# Side-chain replacements in a nanobody against a Thiocapsa helix-turn-helix protein

The target was a helix-turn-helix domain protein from Thiocapsa: MNRELSRSEQIGQRLTSTRIRNGWSIEELALHTNGTISKSRISNFEAGLRRPDIEIAEILATTFGDVSAAWLLKLEKSPDSSAQRPKDEPTKIAGQGSVRGFL

The starting nanobody, numbered sequentially along its chain, was: QVQLVESGGGLVQAGGSLRLSCAASGSVSRLLPMGWYRQAPGKQREVVATSSDGGITGYADSVKGRFTISRDNDKNTVDLQMNNLKPEDTADYYCRAKVWRGPGYSDTYWGQGTQVTVSS

A model of the two together, with the target as the first chain:
């Protein structure tokens, strides 16, 4: 039987799968971050040898656009991109504003 | 059902400038990463410049300081301002975009390409 993956390895798997779904090599992902996250750092994160901190996860989520930093860090089960909500999100406040739910 | 249309290519003298534009149309809910790639004769396609939905831009080393990518999410366009062009910039230039389709899902589209030729 396969061994149980560590939290860092699970985070790495999410990063790898998201990068591959975007059609990017590790070098291309590094370029998409404007070099803020080097190829070697991305490789280490994907292998589970290091864990992205919150700032790094936010940069990655912004770069991908379709997953949240919380999901990348295994804090959520769903790849919810709430930090980058669609522009056409419904308004729930009478008048000019919106009401955010408990989600 | 998304179409990407490039424009702005052509023939230019070395040291000159061109501005490429890419417009997305069709079932575009939200554009995610957009970018420009190029392919010179006999070479593999390479990334030139990228722009994330969140404003992060990236450039290949060979074009840093000379090319500037910009996007307009309201018009669904991404432009590439190319300055100080060199003969080695000669290539077919392709627009690539990802379109959001739901949490964790997106589709990738390519344009037909536009030719840039830089003569000495």
């Amino acid at each position: 039987m396969n061994r149980e993956l560590s939290r860092s390895e699970q985070i790495g798997q999410r990063l790898t799968s998201t990068r591959i779904r975007n059609g990017w090599s590790i070098e291309e992902l590094a370029l998409h971050t404007n070099g803020t996250i080097s190829k070697s750092r991305i490789s280490n994160f994907e292998a589970g040898l290091r864990r992205p901190d919150i700032e790094i996860a936010e940069i990655l989520a912004t770069t991908f656009g379709d997953v949240s930093a919380a999901w990348l860090l295994k804090l959520e089960k769903s790849p919810d991109s709430s930090a980058q909500r669609p522009k056409d999100e419904p308004t729930k406040i009478a008048g000019q504003g919106s009401v955010r739910g408990f989600l | 059902q998304v179409q990407l249309v490039e424009s702005g290519g052509g023939l230019v003298q070395a040291g000159g400038s061109l501005r490429l534009s890419c417009a997305a149309s069709g079932s575009v809910s939200r554009l995610l990463p957009m970018g420009w790639y190029r392919q010179a004769p006999g070479k593999q396609r390479e990334v030139v410049a990228t722009s994330s939905d969140g404003g992060i831009t990236g450039y290949a080393d060979s074009v840093k300081g000379r090319f500037t990518i910009s996007r307009d999410n309201d018009k669904n366009t991404v432009d590439l301002q190319m300055n100080n062009l060199k003969p080695e910039d000669t290539a077919d230039y392709y627009c690539r975009a990802k379109v959001w389709r739901g949490p964790g899902y997106s589709d990738t589209y390519w344009g037909q390409g536009t030719q840039v030729t830089v003569s000495s």

All structures and binding effects here were predicted by a model, and experiments might show something different.

## Around target His32, Trp24 and Asp66

The first design combined T50S in CDR2 with S106N in CDR3, and predicted binding was essentially unchanged. Binder Ser50 kept a hydroxyl and, like threonine, hydrogen-bonded to and lay against target His32. Binder Asn106 took over serine's hydrogen bond to target Asp66. The pose shifted, but both replacements did their predecessors' jobs, and the starting nanobody remained the running best.

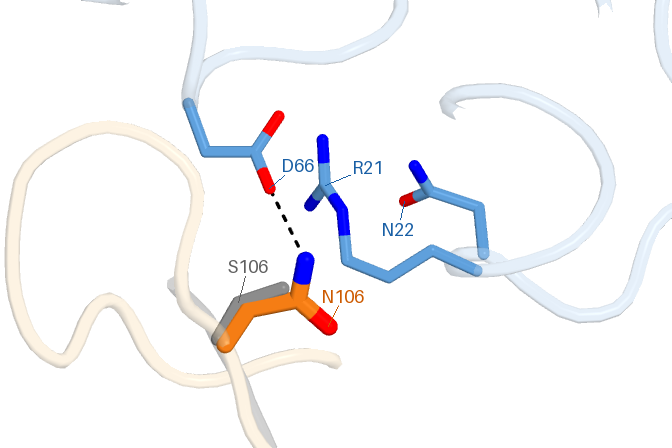
S106N is shown with the old binder overlaid on the new pose, the old side chain gray, the new one orange, and target Arg21, Asn22 and Asp66 blue. The close-ups each come from a single predicted structure, whose polar contacts are dashed; a bond that most other predictions lack is treated as absent in the text.

T50L with K98T in CDR3 was expected to hurt, and was dropped. Binder Thr50 had bonded to target His32 while binder Lys98 rested against target Asn22. The variant had no reliable pose, so any explanation was an inference: leucine lacked the hydroxyl for that bond, and threonine lacked lysine's reach.

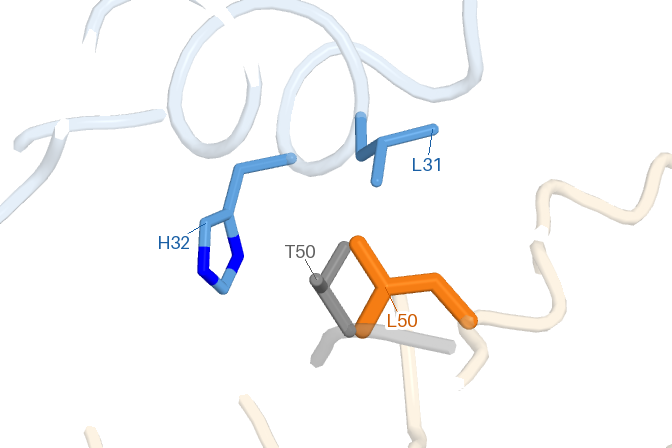
T50L is shown beside target Leu31 and His32.

With P33N in CDR1 and G102R in CDR3, the nanobody was predicted to bind much more tightly. The contacts did not explain this, since binder Asn33 lay against target Trp24 as proline had, and neither residue at binder position 102 touched the target steadily. Replacing a proline and a glycine may have changed the shapes the loops preferred. Both replacements entered the running best.

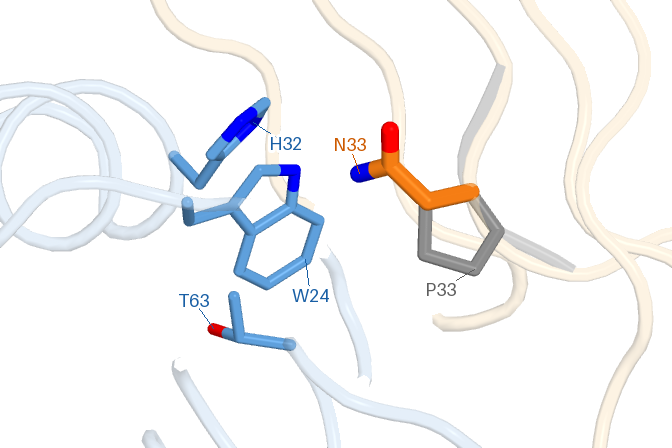
P33N is shown with target Trp24, His32 and Thr63, the old binder overlaid on the new pose.

Next came T57P in CDR2 with S106N, a pair that was expected to help. Binder Pro57 only grazed target Asn34, as threonine had, but binder Asn106 now hydrogen-bonded to target Asn22 as well as Asp66. An amide, able to both donate and accept, plausibly suited that bridging role.

As the pose shifted, binder Ser52 settled against target Thr63 and bonded to its backbone, binder Ile56 moved from target Thr33 and Thr62 to Asn34, and binder Arg96 lost its bond to the target Asn22 backbone. S106N had earlier been part of a neutral pair, so it could not simply take the credit. Both replacements were carried forward.

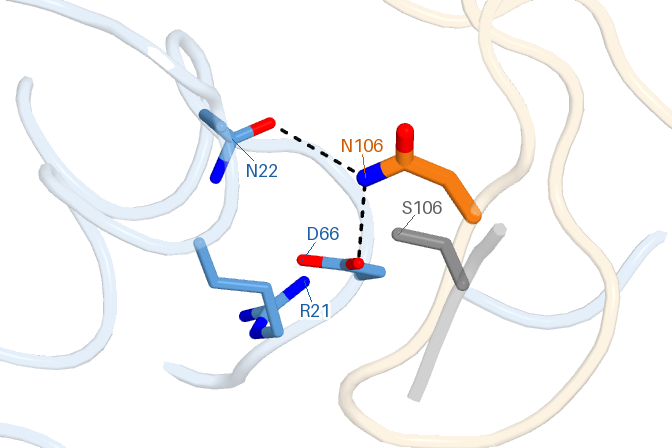
S106N is shown among target Arg21, Asn22 and Asp66.

## The edges near target Pro79, Thr63 and Gly65

G54A in CDR2 plus P103T in CDR3 was expected to hurt badly, and neither was kept. Binder Gly54 had brushed target Thr62, and binder Pro103 had rested on target Pro79 and Asp80. No dependable pose emerged afterwards. Losing the proline ring may have removed both a packing surface and a restraint on the loop, though alanine could also have disturbed CDR2.

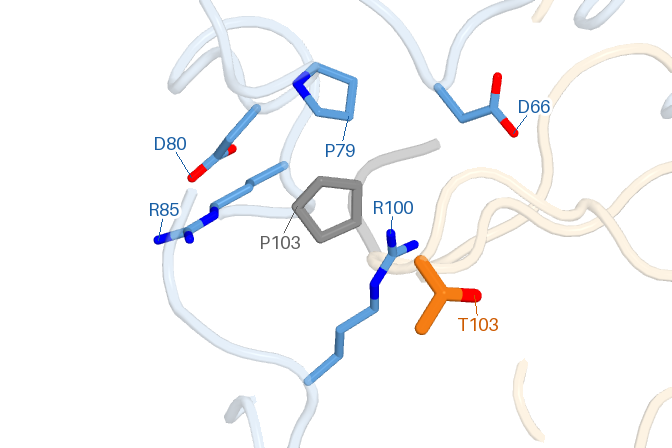
P103T is overlaid on the earlier pose near target Asp66, Pro79 and Asp80.

A design carrying S52L in CDR2 and G104A in CDR3 was predicted to bind far more weakly and was set aside. Binder Ser52 had bonded to the target Thr63 backbone, while the backbone of binder Gly104 had bonded to target Arg21 and the Asp66 backbone. The variant could not be placed with confidence. Leucine may have been too bulky and nonpolar for serine's spot, but alanine's share was unknown.

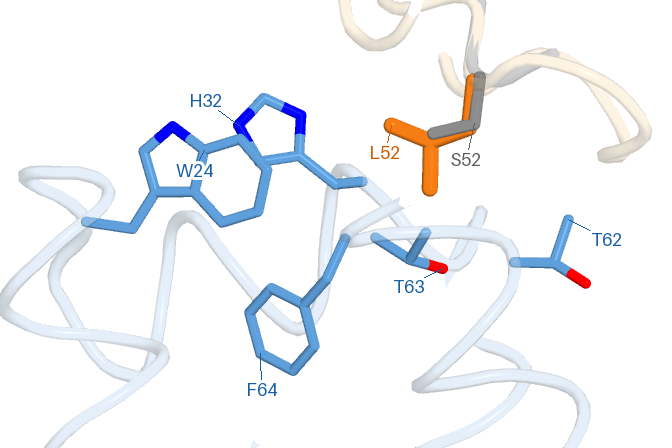
S52L is overlaid on the earlier pose near target Trp24, His32, Thr62, Thr63 and Phe64.

Pairing R30L in CDR1 with Y59E in CDR2 was expected to hurt severely. Binder Arg30 had bonded to the target Gly65 backbone and leaned on target Pro86, while binder Tyr59 had skimmed target Leu31 and Asn34. The new pose was too uncertain to read. The loss of arginine's polar tip or the arrival of a charge near a leucine could have been responsible. The running best stood.

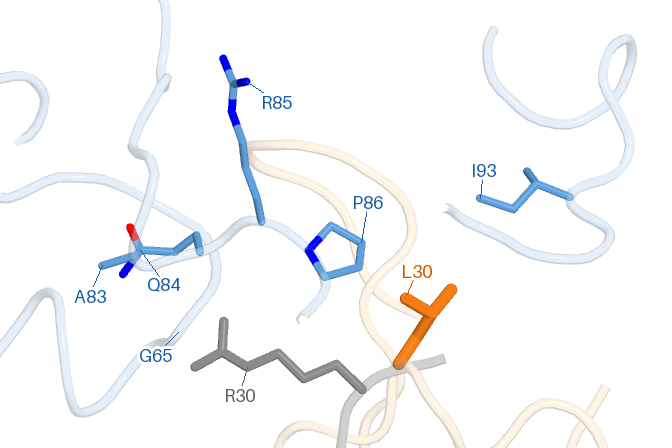
R30L is shown near target Gly65, Gln84, Arg85 and Pro86.

## CDR3 along the target Asp66 loop, and its flanks

T50S together with Y105R in CDR3 gave a design predicted to bind more tightly. Binder Ser50 preserved the hydrogen bond and packing with target His32. Binder Arg105 bonded to target Asp66 through its backbone, as tyrosine had, so no salt bridge accounted for the gain. The pose shifted and brought binder framework residue Val47 against target Glu28, perhaps a sign of better overall seating. This design became the running best.

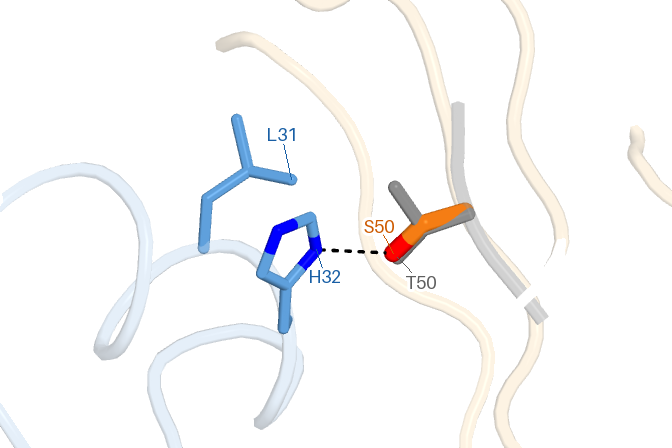
T50S is shown next to target Leu31 and His32.

Two CDR3 replacements, W100L and P103H, were expected to hurt greatly and were discarded. Binder Trp100 had lain against target Asp66, whereas leucine met target Gln84. Binder His103 found no steady partner in place of proline's contacts with target Pro79 and Asp80. The shifted pose also separated binder Val47 from target Glu28 and binder Lys98 from target Trp24, and broke the bond from binder Gly104 to target Arg21. One or both original rings probably helped position the loop.

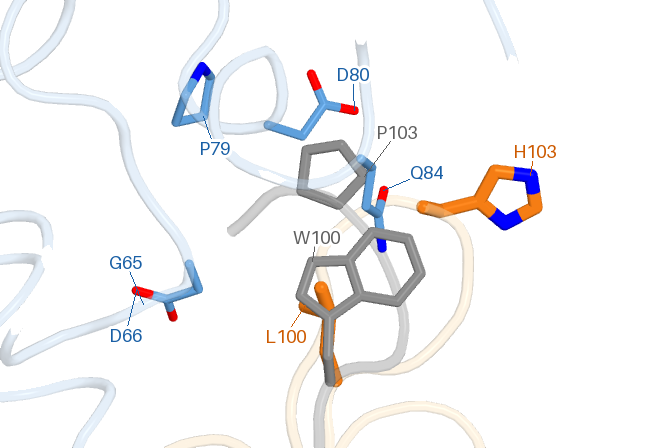
W100L and P103H are shown with target Asp66, Pro79, Asp80 and Gln84.

Predicted binding stayed about level with L32N in CDR1 and the reversion N106S. Binder Asn32 sat against target Gly65 as leucine had. Binder Ser106 gave up target Asn22 but held Asp66 through both side chain and backbone.

In the shifted pose, binder Arg30 and Arg96 gained bonds to the backbones of target Gly65 and Asn22, respectively, while binder Tyr37 lost one to target Glu28. Binder Lys98 switched its bond from the backbone to the side chain of target Asn22 and left Trp24. The trades apparently cancelled, and the running best was retained.

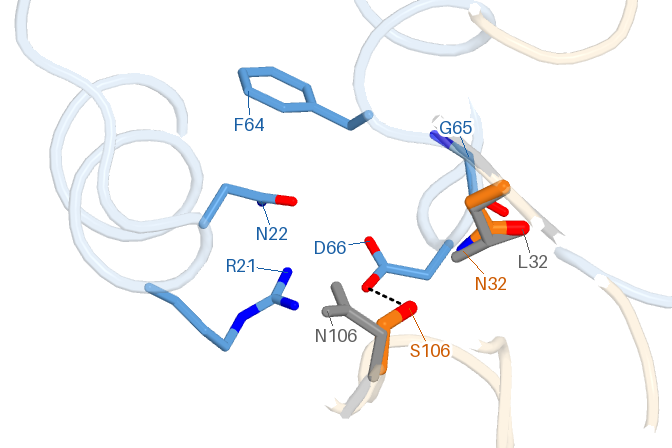
N106S and L32N are shown with target Arg21, Asn22, Gly65 and Asp66.

The design with I56H in CDR2 and G104Q was predicted to bind more weakly and was not adopted. Binder Ile56 had packed against target Asn34, but histidine only brushed target Thr62. Binder Gln104 exchanged glycine's backbone hydrogen bonds for packing against target Arg21, Val67, Trp71 and Pro79, and binder Arg105 lost its bond to target Asp66. The altered pose added a bond from the binder Tyr59 backbone to target Asn34 and a salt bridge from binder Arg96 to target Glu28, seemingly too little to compensate.

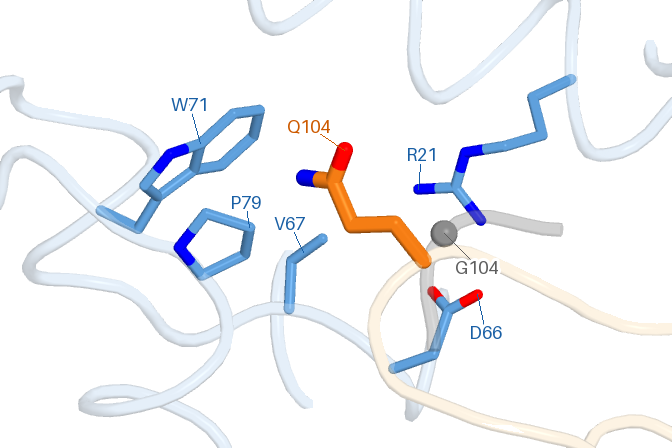
G104Q is shown among target Arg21, Asp66, Val67, Trp71 and Pro79.

R30S combined with W100F was expected to hurt, leaving the running best in place. By then binder Arg30 only grazed target Gly65, and serine made no lasting contact. Binder Phe100 still lay against target Asp66 in a shifted pose. The smaller ring may have covered that loop less well than tryptophan, although the loss of arginine could also have mattered.

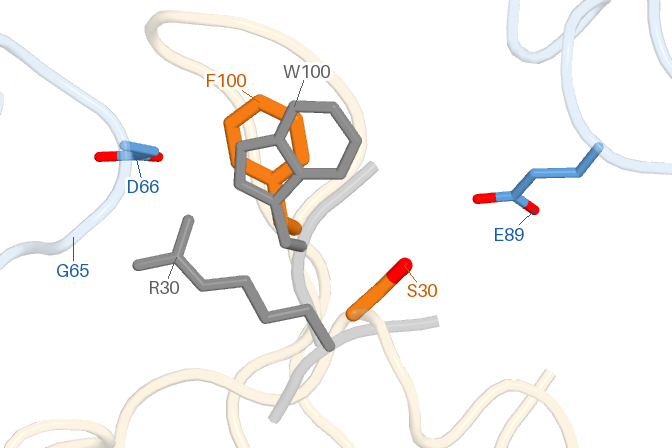
W100F and R30S are shown with target Gly65, Asp66 and Glu89, the old binder overlaid on the new pose.

## The helical surfaces at target Arg21, Asn22 and Thr63

Much weaker binding was predicted for G58Y in CDR2 with K98N, and the pair was rejected. Binder Gly58 had lightly touched target Leu31 and Asn34. Binder Lys98 had bonded to the target Asn22 backbone while lying along Asn22 and Trp24. No trustworthy pose remained. Asparagine was perhaps too short for both of lysine's jobs, or tyrosine too large for glycine's space.

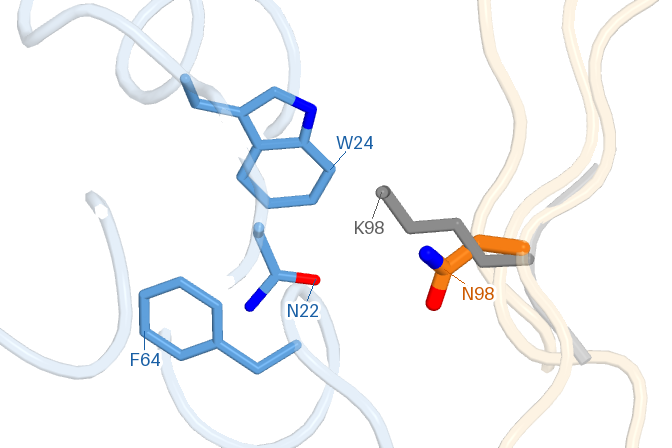
K98N is overlaid on the earlier pose beside target Asn22, Trp24 and Phe64.

Within CDR2, S52H and G54N were expected to hurt substantially and were left behind. Binder His52 kept serine's contact with target Thr63 and also packed against target His32, bonding to its backbone. Binder Asn54 pressed on target Thr62, which glycine had only skimmed, and binder Arg96 gained a bond to the target Asn22 backbone. These added contacts did not explain the loss, though the larger side chains may have forced a less favorable pose.

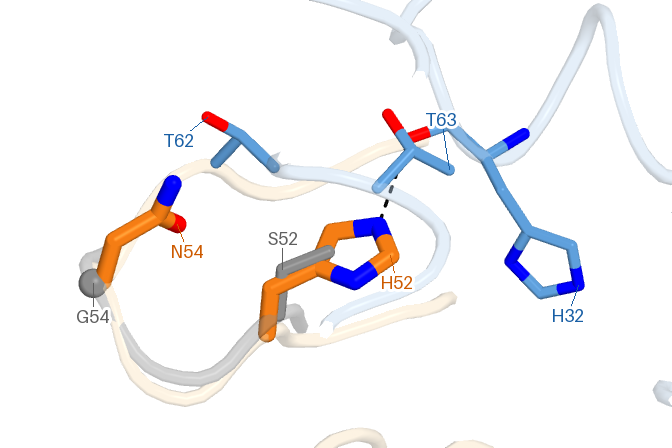
S52H and G54N are shown with target His32, Thr62 and Thr63, the old binder overlaid on the new pose.

R96S and G104L, both in CDR3, were expected to make little difference. Binder Arg96 had been in marginal contact with target Trp24 and His32, and serine had no steady partner. Binder Leu104 traded glycine's backbone bonds for packing against target Arg21, Trp71 and Pro79.

With the pose shifted, binder Arg30 bonded to the target Gly65 backbone and binder Leu32 reached target Asp66. Binder Tyr37, Arg105 and Asn106 lost their bonds to target Glu28, Asp66 and Asn22, respectively. Nonpolar packing may have repaid those losses, so glycine did not appear indispensable. The running best was unchanged.

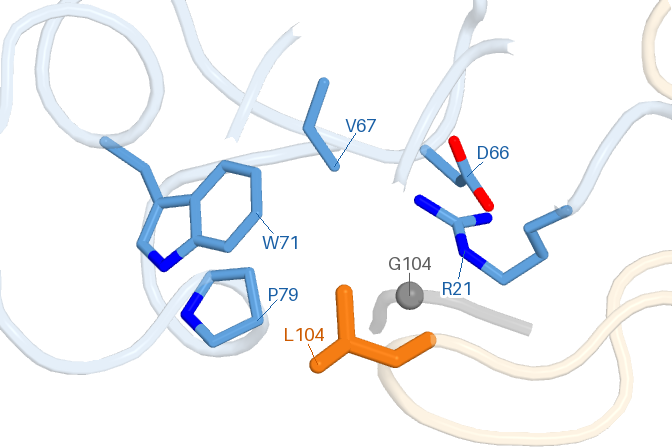
G104L is shown among target Arg21, Asp66, Val67, Trp71 and Pro79.

## The face spanning target Trp24, His32 and Gly65

Reverting two positions with N33P and S50T was expected to hurt sharply, so binder Asn33 and Ser50 stayed. They had contacted target Trp24 and His32, respectively, and the variant had no reliable pose. Proline and threonine had made those same contacts in the starting nanobody, so the effect probably depended on loop shape and the surrounding replacements. The earlier gain with P33N made position 33 a suspect, but no design isolated it.

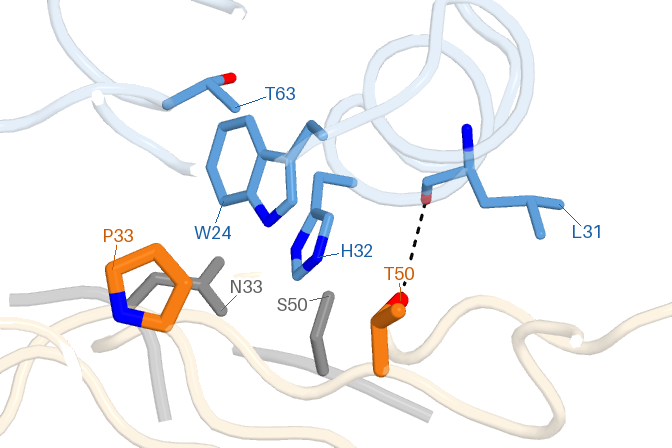
N33P and S50T are shown with target Trp24, Leu31, His32 and Thr63.

With L32T and S52G, the nanobody was predicted to bind much more weakly, and neither replacement was taken up. Binder Leu32 had rested on target Gly65 and binder Ser52 on target Thr63, but the new contacts could not be assigned confidently. Glycine may have removed a small, close contact and loosened CDR2, or threonine's branching near the backbone may have disturbed CDR1.

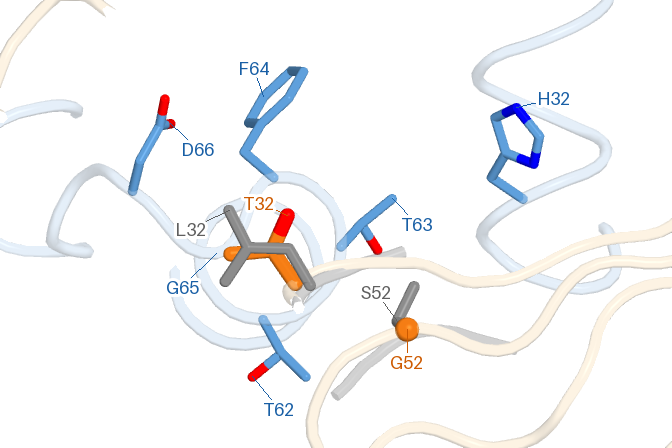
L32T and S52G are overlaid on the earlier pose near target His32, Thr63, Gly65 and Asp66.

G58A alongside W100R was expected to hurt a great deal and was not pursued. Binder Gly58 had sat at the fringe of target Leu31 and Asn34, with binder Trp100 against target Asp66. Although arginine offered that aspartate an opposite charge, no convincing pose formed. A broad ring may have mattered more there than charge, or position 58 may have needed glycine.

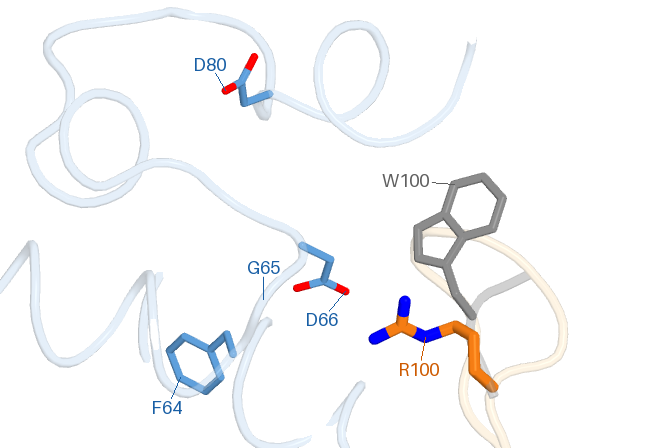
W100R is shown near target Phe64, Gly65, Asp66 and Asp80.

The combination of L32V and S50N was predicted to bind far more weakly, and the running best held. Binder Leu32 had covered target Gly65 and binder Ser50 had bonded to target His32, while the variant's placement was uncertain. Asparagine may not have matched the hydroxyl's geometry, and valine, like threonine, put a branch next to the CDR1 backbone.

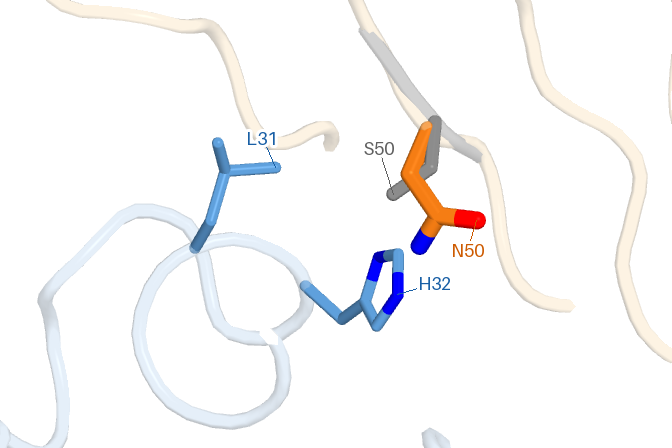
S50N is overlaid on the earlier pose beside target Leu31 and His32.

## The whole interface

The overall best design carried P33N, T50S, T57P, G102R, Y105R and S106N. It had a confidently modelled interface and was predicted to bind much more tightly than the starting nanobody.

Its sequence was: QVQLVESGGGLVQAGGSLRLSCAASGSVSRLLNMGWYRQAPGKQREVVASSSDGGIPGYADSVKGRFTISRDNDKNTVDLQMNNLKPEDTADYYCRAKVWRRPGRNDTYWGQGTQVTVSS

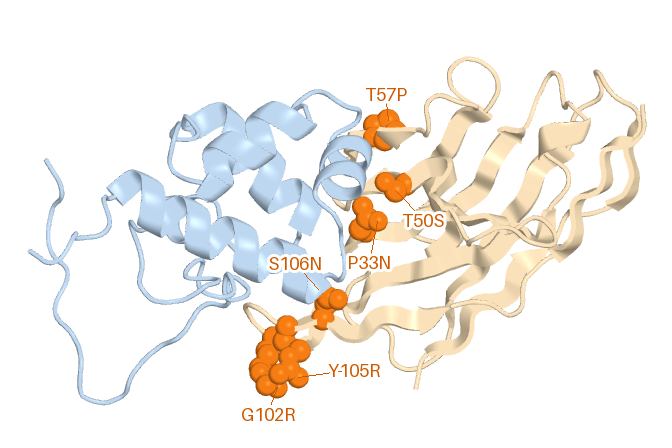
The final complex is shown with the target pale blue, the binder pale orange and the side chains that differ from the start as orange spheres.

Because replacements came in pairs, preferences at single positions remained inferences. In binder CDR3, the predictions favored a long Lys98 across target Asn22 and Trp24, a broad Trp100 against target Asp66, and Pro103 against target Pro79 and Asp80. Target Asp66 also took hydrogen bonds from the binder backbone at 104 and 105 and from a small polar residue, asparagine or serine, at 106. Leucine packing was a possible alternative to glycine at 104.

Elsewhere, the predictions favored binder Asn33 at target Trp24, a small hydroxyl at binder position 50 for target His32, and binder Ser52 at target Thr63. Binder position 32 accepted leucine or asparagine against target Gly65, binder Ile56 met target Asn34, and framework Tyr37 and Val47 engaged the target helix around Glu28.

The predictions disfavored designs that replaced binder Lys98, Trp100 or Pro103, added side chains at Gly54 or Gly58, enlarged or removed the side chain at 52, lost the hydroxyl at 50, or put threonine or valine at 32. Extra contacts alone were a poor guide to tighter predicted binding.